# Nanobody mutations against a bacterial DUF2007 protein

The target was a bacterial DUF2007 domain-containing protein.

Target sequence: MENDSKIIEIFSGTPWEAEMVKSLLENAEIESFIKNAAFNSNMYDPIYASGTKVMILESDKSRAKIIVDEYYENLKKRSDD

Starting nanobody, numbered sequentially along the chain: QVQLQESGGGLVQAGGSLRLSCVASGRLSSGYARVWFRQAPGKERKFVAAIFGELIAYAESVKGRFTISRDNAKNTVHLQMNSLKPEDTAVYYCHSARPLSPEDYWGKGTQVTVSS

The two are predicted to dock like this:
């Protein structure tokens, strides 16, 4: 950890999941943005692809983690159906 | 095996409205999200809206103009599109997926064309 204004990943998933998490964070007035894995022009193999990421300021981590944890609890609740 | 079928696409003047529907051939449990994507010619498929239980999200470009809703009795998800713009022109795809799972389903798409 090198400074408090650092941008960190709080969530990684499919594009619609990332958009859902971003929406939840913004409803709580936490600024966030979506970042996809970068491909260089020579990469062809999908094993180097990563999921869609939601990025936040490290200073918001504690508040954002509560929201993301509630999202995961929602997933668990519905997967039991 | 679940199949998704979109309907309600067509040609509409800018400022107009369309309502898309997506019917699933089998029952999708509450563990499935219902999602809309769209793809303009020569561009990547982009997220439009999702509904997962009581959670709803929209792409910024459609927020306030589009409304997603779900009719569980009919296995159907809807996308009400108001204040349509030429940049909304695309093939709209219905998608259903379980979070954190490779199991997903896609429809064939329905064309929406917004003329100026």
């Amino acid at each position: 950890m090198e400074n408090d204004s650092k941008i960190i990943e709080i969530f990684s998933g499919t594009p619609w999941e990332a958009e859902m998490v971003k929406s939840l964070l913004e409803n709580a007035e936490i600024e966030s943005f979506i970042k996809n894995a970068a491909f260089n022009s020579n990469m062809y193999d999908p094993i180097y692809a990563s999921g869609t990421k939601v990025m936040i300021l490290e200073s918001d981590k504690s508040r954002a983690k509560i929201i993301v944890d509630e999202y995961y609890e929602n997933l668990k609740k519905r997967s039991d159906d | 095996q679940v199949q998704l079928q979109e309907s309600g696409g067509g040609l509409v003047q800018a400022g107009g409205s369309l309502r898309l529907s997506c019917v699933a051939s089998g029952r999708l449990s509450s563990g499935y999200a219902r999602v809309w994507f769209r793809q303009a010619p020569g561009k990547e498929r982009k997220f439009v809206a999702a509904i997962f239980g009581e959670l709803i999200a929209y792409a910024e470009s459609v927020k306030g103009r589009f409304t997603i809703s779900r009719d569980n009795a009919k296995n159907t998800v809807h996308l009400q599109m108001n204040s349509l713009k030429p940049e909304d022109t695309a093939v709209y795809y219905c998608h259903s997926a379980r979070p954190l799972s490779p199991e997903d389903y896609w429809g064939k798409g329905t064309q929406v064309t917004v003329s100026s």

All structures and binding effects were predicted by computation, not measured.

## Round 1

With Pro99 to Gly and Leu100 to Met in the binder's CDR3, predicted binding persisted essentially unchanged. Pro99 had rested against target Trp16 and Leu75, which glycine only grazed. Met100 kept the backbone hydrogen bond to target Glu17 and packed against Gly13 and Glu17 instead of Leu75, perhaps compensating. The starting design was retained.

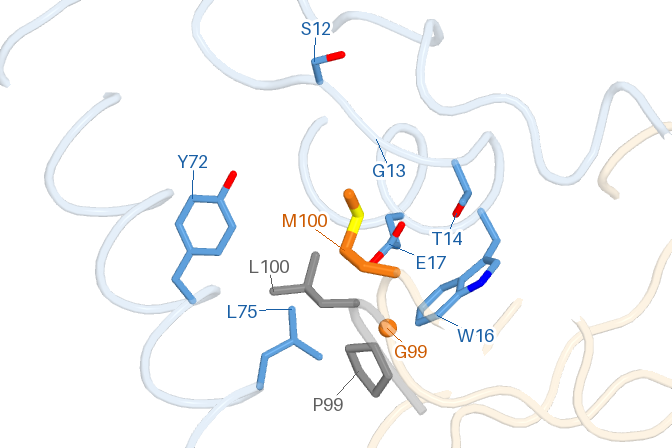
Pro99 to Gly and Leu100 to Met (old side chains gray, new orange), with target Gly13, Trp16, Glu17 and Leu75 in blue. Dashes in these pictures mark polar contacts in a single prediction; the text counts only contacts that most of the models share.

## Round 2

The variant with Gly31 to Pro in CDR1 and Ala57 to Leu in CDR2 appeared, in the model, to bind far less strongly than the starting design. Ala57 had packed against target Met20, and Gly31 had grazed target Arg78. No reliable complex emerged; leucine may have crowded Met20, or proline may have distorted the loop. Both mutations were dropped.

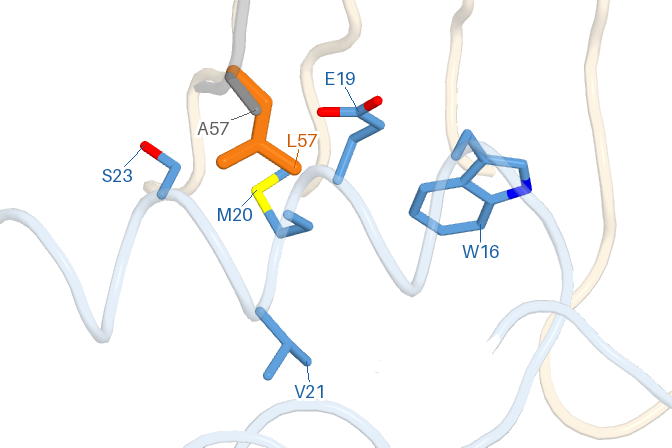
Ala57 to Leu, overlaid on the earlier design's pose, with target Glu19, Met20 and Ser23.

## Round 3

In the mutant carrying Ser29 to His and Pro99 to Asp, predicted binding was greatly diminished, and neither mutation was kept. Its placement was uncertain. Ser29 had only brushed target Asp81, whereas Pro99 had covered target Trp16 and Leu75, a nonpolar surface probably unsuited to a carboxylate.

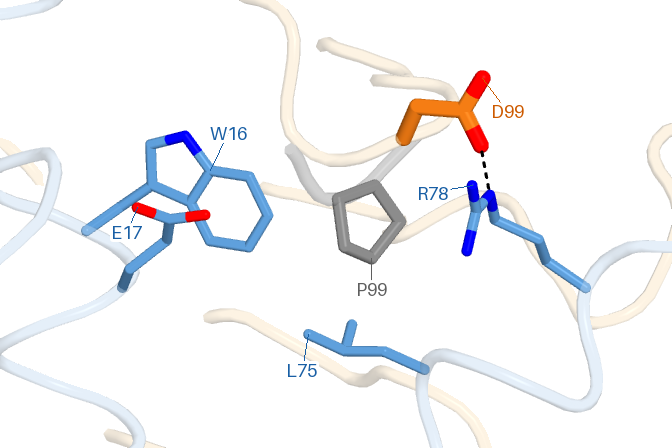
Pro99 to Asp, with target Trp16, Glu17 and Leu75.

## Round 4

For Leu55 to Tyr and Ala57 to His, the predicted outcome was a large loss of affinity. Both original residues had contacted target Met20, and Leu55 also met target Tyr71. Two aromatic rings may have overfilled this space, although no dependable pose was available to confirm it. The pair was discarded.

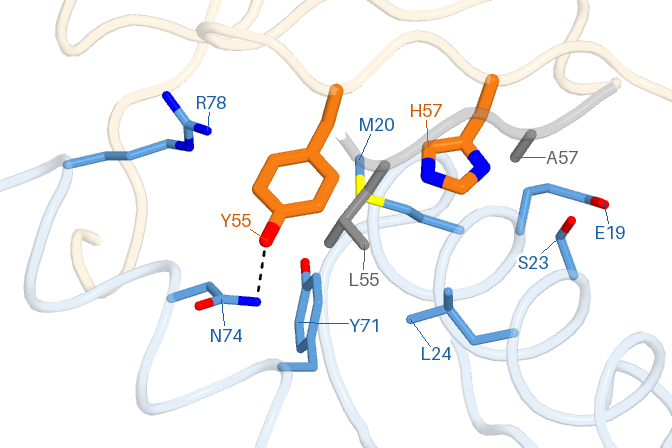
Leu55 to Tyr and Ala57 to His, with target Met20 and Tyr71.

## Round 5

Given Ser30 to Ala and Val35 to Glu, the model expected much weaker binding and found no convincing complex. Alanine lacked the hydroxyl of Ser30, which had hydrogen-bonded to target Asp81. Glutamate put a charge where Val35 had met target Trp16, plausibly at a high desolvation cost. Neither was retained.

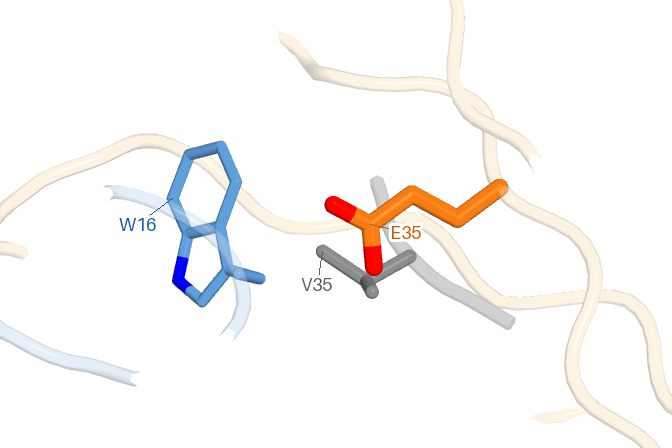
Val35 to Glu, with target Trp16.

## Round 6

The variant with Ala33 to Pro and Arg98 to Pro, built from the starting design, was predicted to be much the weaker binder and was set aside. Ala33 had lain against target Trp16, while Arg98 had scarcely reached target Ser79. The variant could not be placed reliably; proline restricts the backbone and might have reshaped either loop.

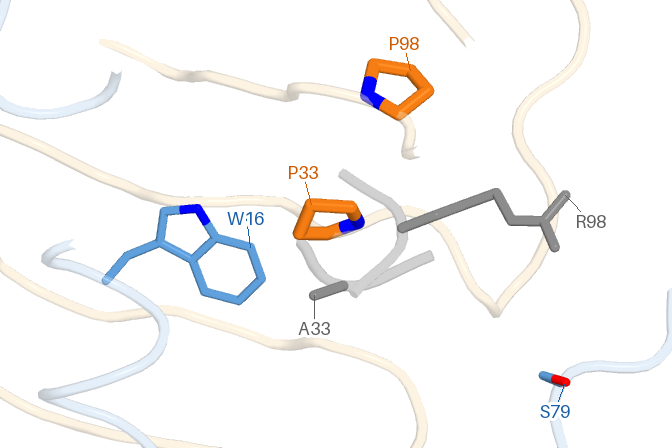
Ala33 to Pro and Arg98 to Pro, with target Trp16 and Ser79.

## Round 7

When Gly31 to Asp and Ala57 to Leu were applied, predicted binding weakened sharply, and both were rejected. As in round 2, no trustworthy pose resulted. The repeat suggested that leucine fitted poorly against target Met20, although binder Gly31, near target Arg78, had also changed both times.

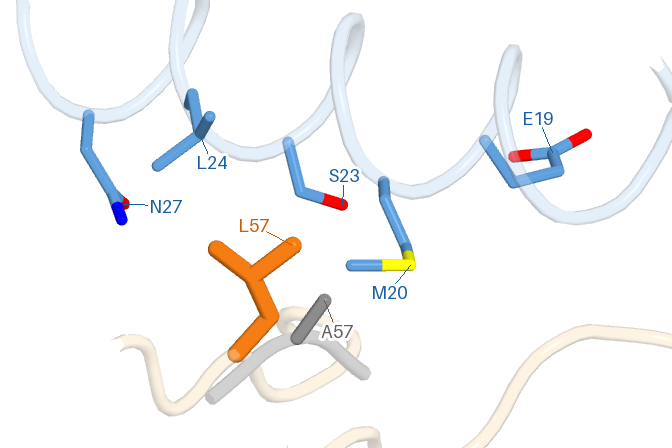
Ala57 to Leu, with target Met20, Ser23 and Leu24.

## Round 8

The variant with Phe52 to Leu and Leu55 to Glu seemed, by computation, to bind far less strongly than the starting design. Phe52 had spanned target Trp16, Leu75 and Arg78, and Leu55 had covered target Met20 and Tyr71. The new pose was uncertain, but losing a ring and adding a charge probably undermined this largely hydrophobic patch. Neither mutation advanced.

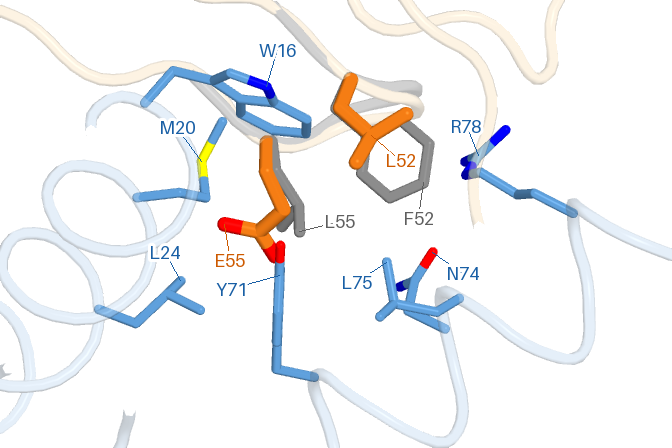
Phe52 to Leu and Leu55 to Glu, overlaid on the earlier design's pose, with target Trp16, Met20, Tyr71 and Leu75.

## Round 9

In the mutant carrying Gly53 to Leu and Leu55 to Ile, predicted binding was preserved. Ile55 kept target Met20 and Tyr71 and added Leu24, while the backbone of binder Ile56 hydrogen-bonded to target Ser23. Leu53 packed against target Arg78 as binder Phe52 lost that contact, so gains and losses may have cancelled. The starting design remained the best so far.

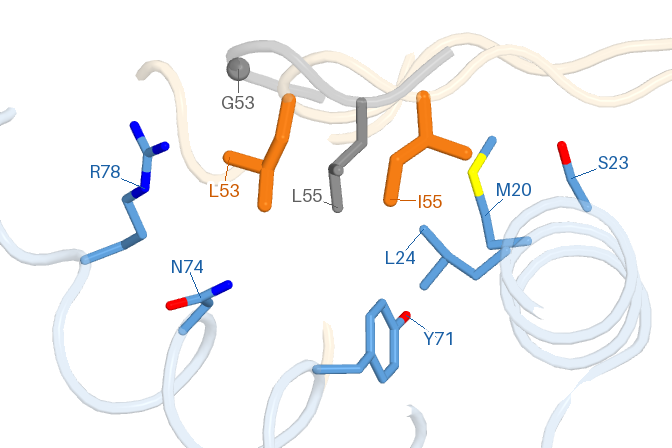
Gly53 to Leu and Leu55 to Ile, with target Met20, Leu24, Tyr71 and Arg78.

## Round 10

For Ser30 to Thr and Gly31 to Ala, the predicted outcome was a gain of affinity. Thr30 preserved the hydrogen bond to target Asp81, and Ala31 packed against target Arg78, which glycine had only skimmed. Binder Phe52 also reached target Tyr71. The added methyl groups may have filled space and steadied CDR1. This variant became the best design so far.

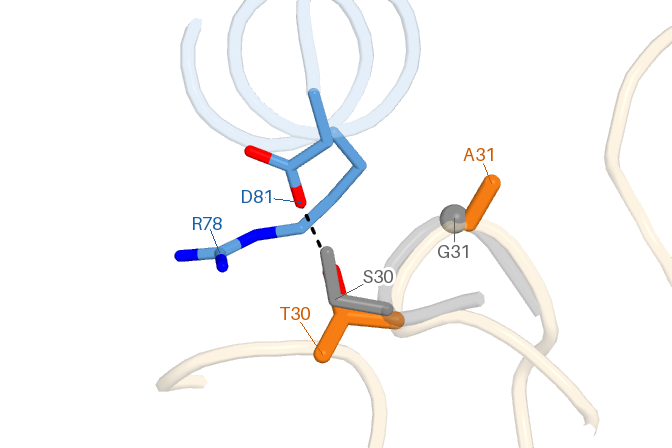
Ser30 to Thr and Gly31 to Ala, with target Arg78 and Asp81.

## Round 11

Given Ala57 to Gly and Pro99 to Leu, the model expected greatly diminished binding, and the pair was dropped. Gly57 gave up most contact with target Met20. Leu99 kept target Leu75 but exchanged Trp16 for Glu17, perhaps a poor partner for a bulky nonpolar group. New contacts from binder Phe37 to target Trp16 and binder Asp104 to target Tyr48 evidently did not compensate.

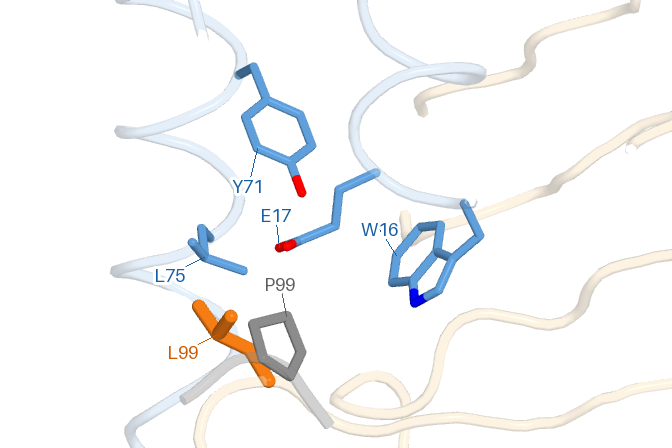
Pro99 to Leu, with target Trp16, Glu17 and Leu75.

## Round 12

Built from the best design so far, the variant with Leu55 to Phe and Ala57 to Asn was predicted to be a far weaker binder. Leu55 had nestled among target Met20, Leu24, Tyr71 and Asn74, with Ala57 also against Met20. As in round 4, enlarging both left no credible pose, suggesting limited room. Neither mutation was kept.

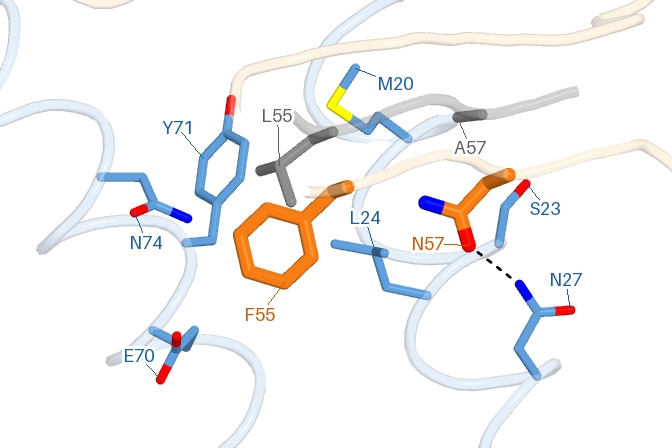
Leu55 to Phe and Ala57 to Asn, with target Met20, Leu24, Tyr71 and Asn74.

## Round 13

When Glu54 to Gly and Leu100 to Gly were applied, predicted binding weakened, and both were discarded. Glu54, initially salt-bridged to target Arg78, only brushed it in the best design so far, as did Gly54. Position 100 made no steady contact either way. The contacts did not explain the loss; added flexibility or reduced charge attraction might have contributed.

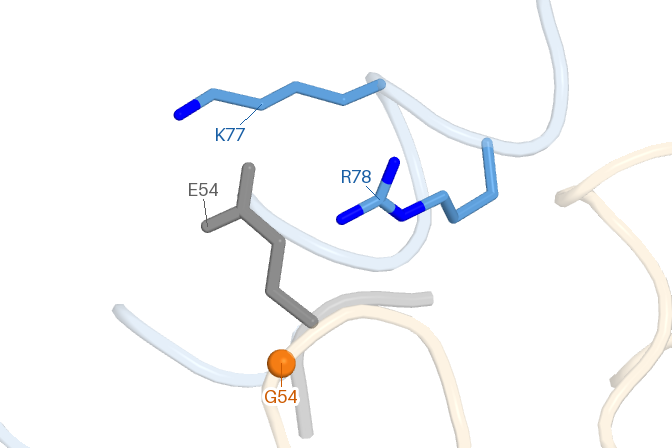
Glu54 to Gly, with target Lys77 and Arg78.

## Round 14

The variant with Thr30 to Ser and Tyr58 to Gly appeared, in the model, to bind about as strongly as the best design so far, which was retained. CDR1 lost its hydrogen bond to target Asp81 and its packing against Arg78. New hydrogen bonds, from the Gly58 backbone to target Ser23 and from binder Lys63 to target Asn27, possibly offset this.

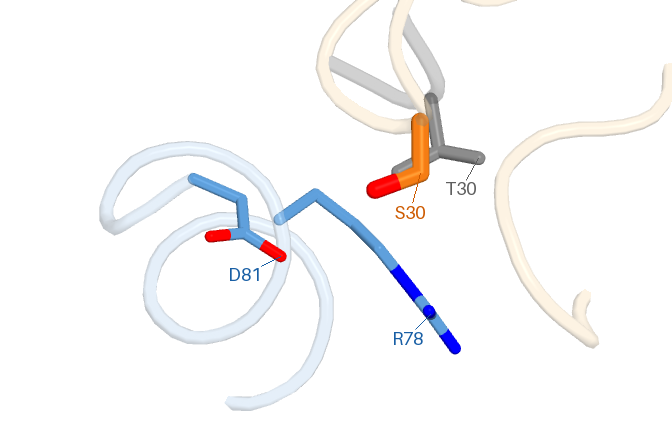
Thr30 to Ser, with target Arg78 and Asp81.

## Round 15

In the mutant carrying Glu54 to Ser and Leu55 to Glu, predicted binding was diminished. Position 54 stayed peripheral. Glu55 still met target Met20 and Leu24 but lost Tyr71 and Asn74, and binder Phe52 also left Tyr71. A charge probably suited this mostly nonpolar site less than leucine did. The mutations were not adopted.

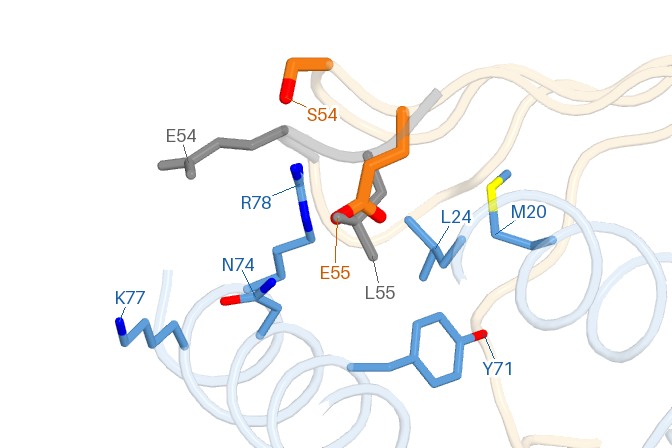
Glu54 to Ser and Leu55 to Glu, with target Met20, Leu24, Tyr71 and Arg78.

## Round 16

For Phe52 to Tyr and Gly53 to Ile, the predicted outcome was a loss of affinity, and neither was carried forward. Tyr52 held target Trp16 and Leu75 but lost Tyr71, Arg78 and a backbone hydrogen bond to Asn74. Ile53 took up the Arg78 contact, while binder Thr30 released target Asp81. Either addition of bulk may have shifted CDR2.

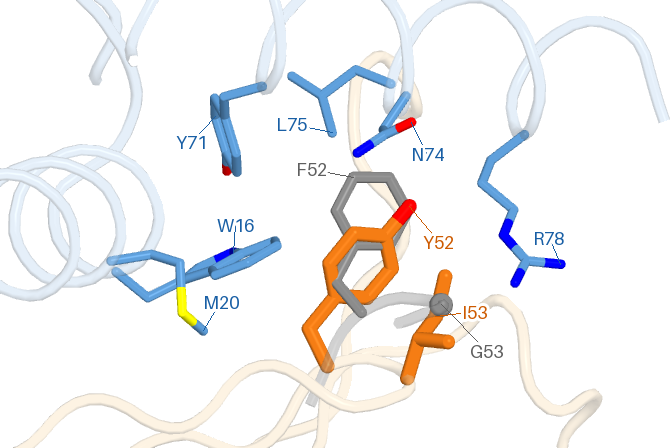
Phe52 to Tyr and Gly53 to Ile, with target Trp16, Tyr71, Leu75 and Arg78.

## Round 17

Given Ala57 to Gly and Pro102 to Ser, the model expected improved binding, and both mutations were kept. Gly57 only grazed target Met20, where alanine had packed, and position 102 had no steady contact before or after. Elsewhere, binder Ala31 left target Arg78, but the binder's Tyr58 backbone, Lys63 and Asp104 gained hydrogen bonds to target Ser23, Asn27 and Tyr48, respectively. The benefit was probably indirect, through a closer approach or a more adaptable CDR3. It also suggested that Leu99, rather than Gly57, had been the main liability in round 11.

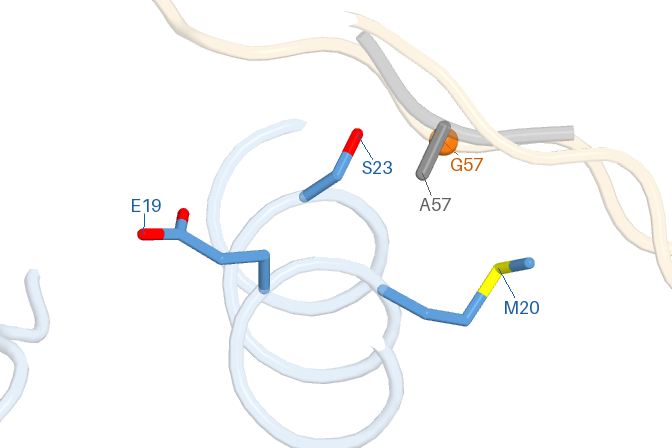
Ala57 to Gly, with target Glu19, Met20 and Ser23.

## The best design and what the predictions favored

The best design overall combined Ser30 to Thr, Gly31 to Ala, Ala57 to Gly and Pro102 to Ser. Its interface was modelled with confidence, and its predicted binding was far better than that of the starting design.

Final sequence: QVQLQESGGGLVQAGGSLRLSCVASGRLSTAYARVWFRQAPGKERKFVAAIFGELIGYAESVKGRFTISRDNAKNTVHLQMNSLKPEDTAVYYCHSARPLSSEDYWGKGTQVTVSS

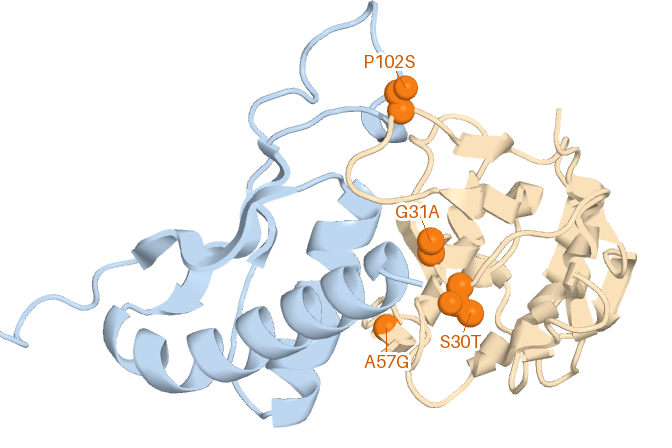
The whole final complex, with the target pale blue, the binder pale orange and side chains that differ from the start as orange spheres.

The predictions favored a nonpolar enclosure for target Trp16, formed by binder Ala33, Val35, Phe47, Phe52 and Pro99. In CDR2 they favored phenylalanine at 52, leucine or isoleucine at 55 against target Met20, Leu24 and Tyr71, and glycine or alanine at 57. Binder Phe37, Arg45 and Trp106 covered target Ile47, while hydrogen bonds to target Ser23, Asn27, Tyr48 and Asn74 supplemented the packing. Small residues suited binder positions 30 and 31.

Because mutations came in pairs, individual effects remained inferences. With that caveat, the predictions favored avoiding acidic residues at binder positions 35, 55 and 99, aromatic rings at 55, added bulk at 57 or 99, and new prolines in the binding loops.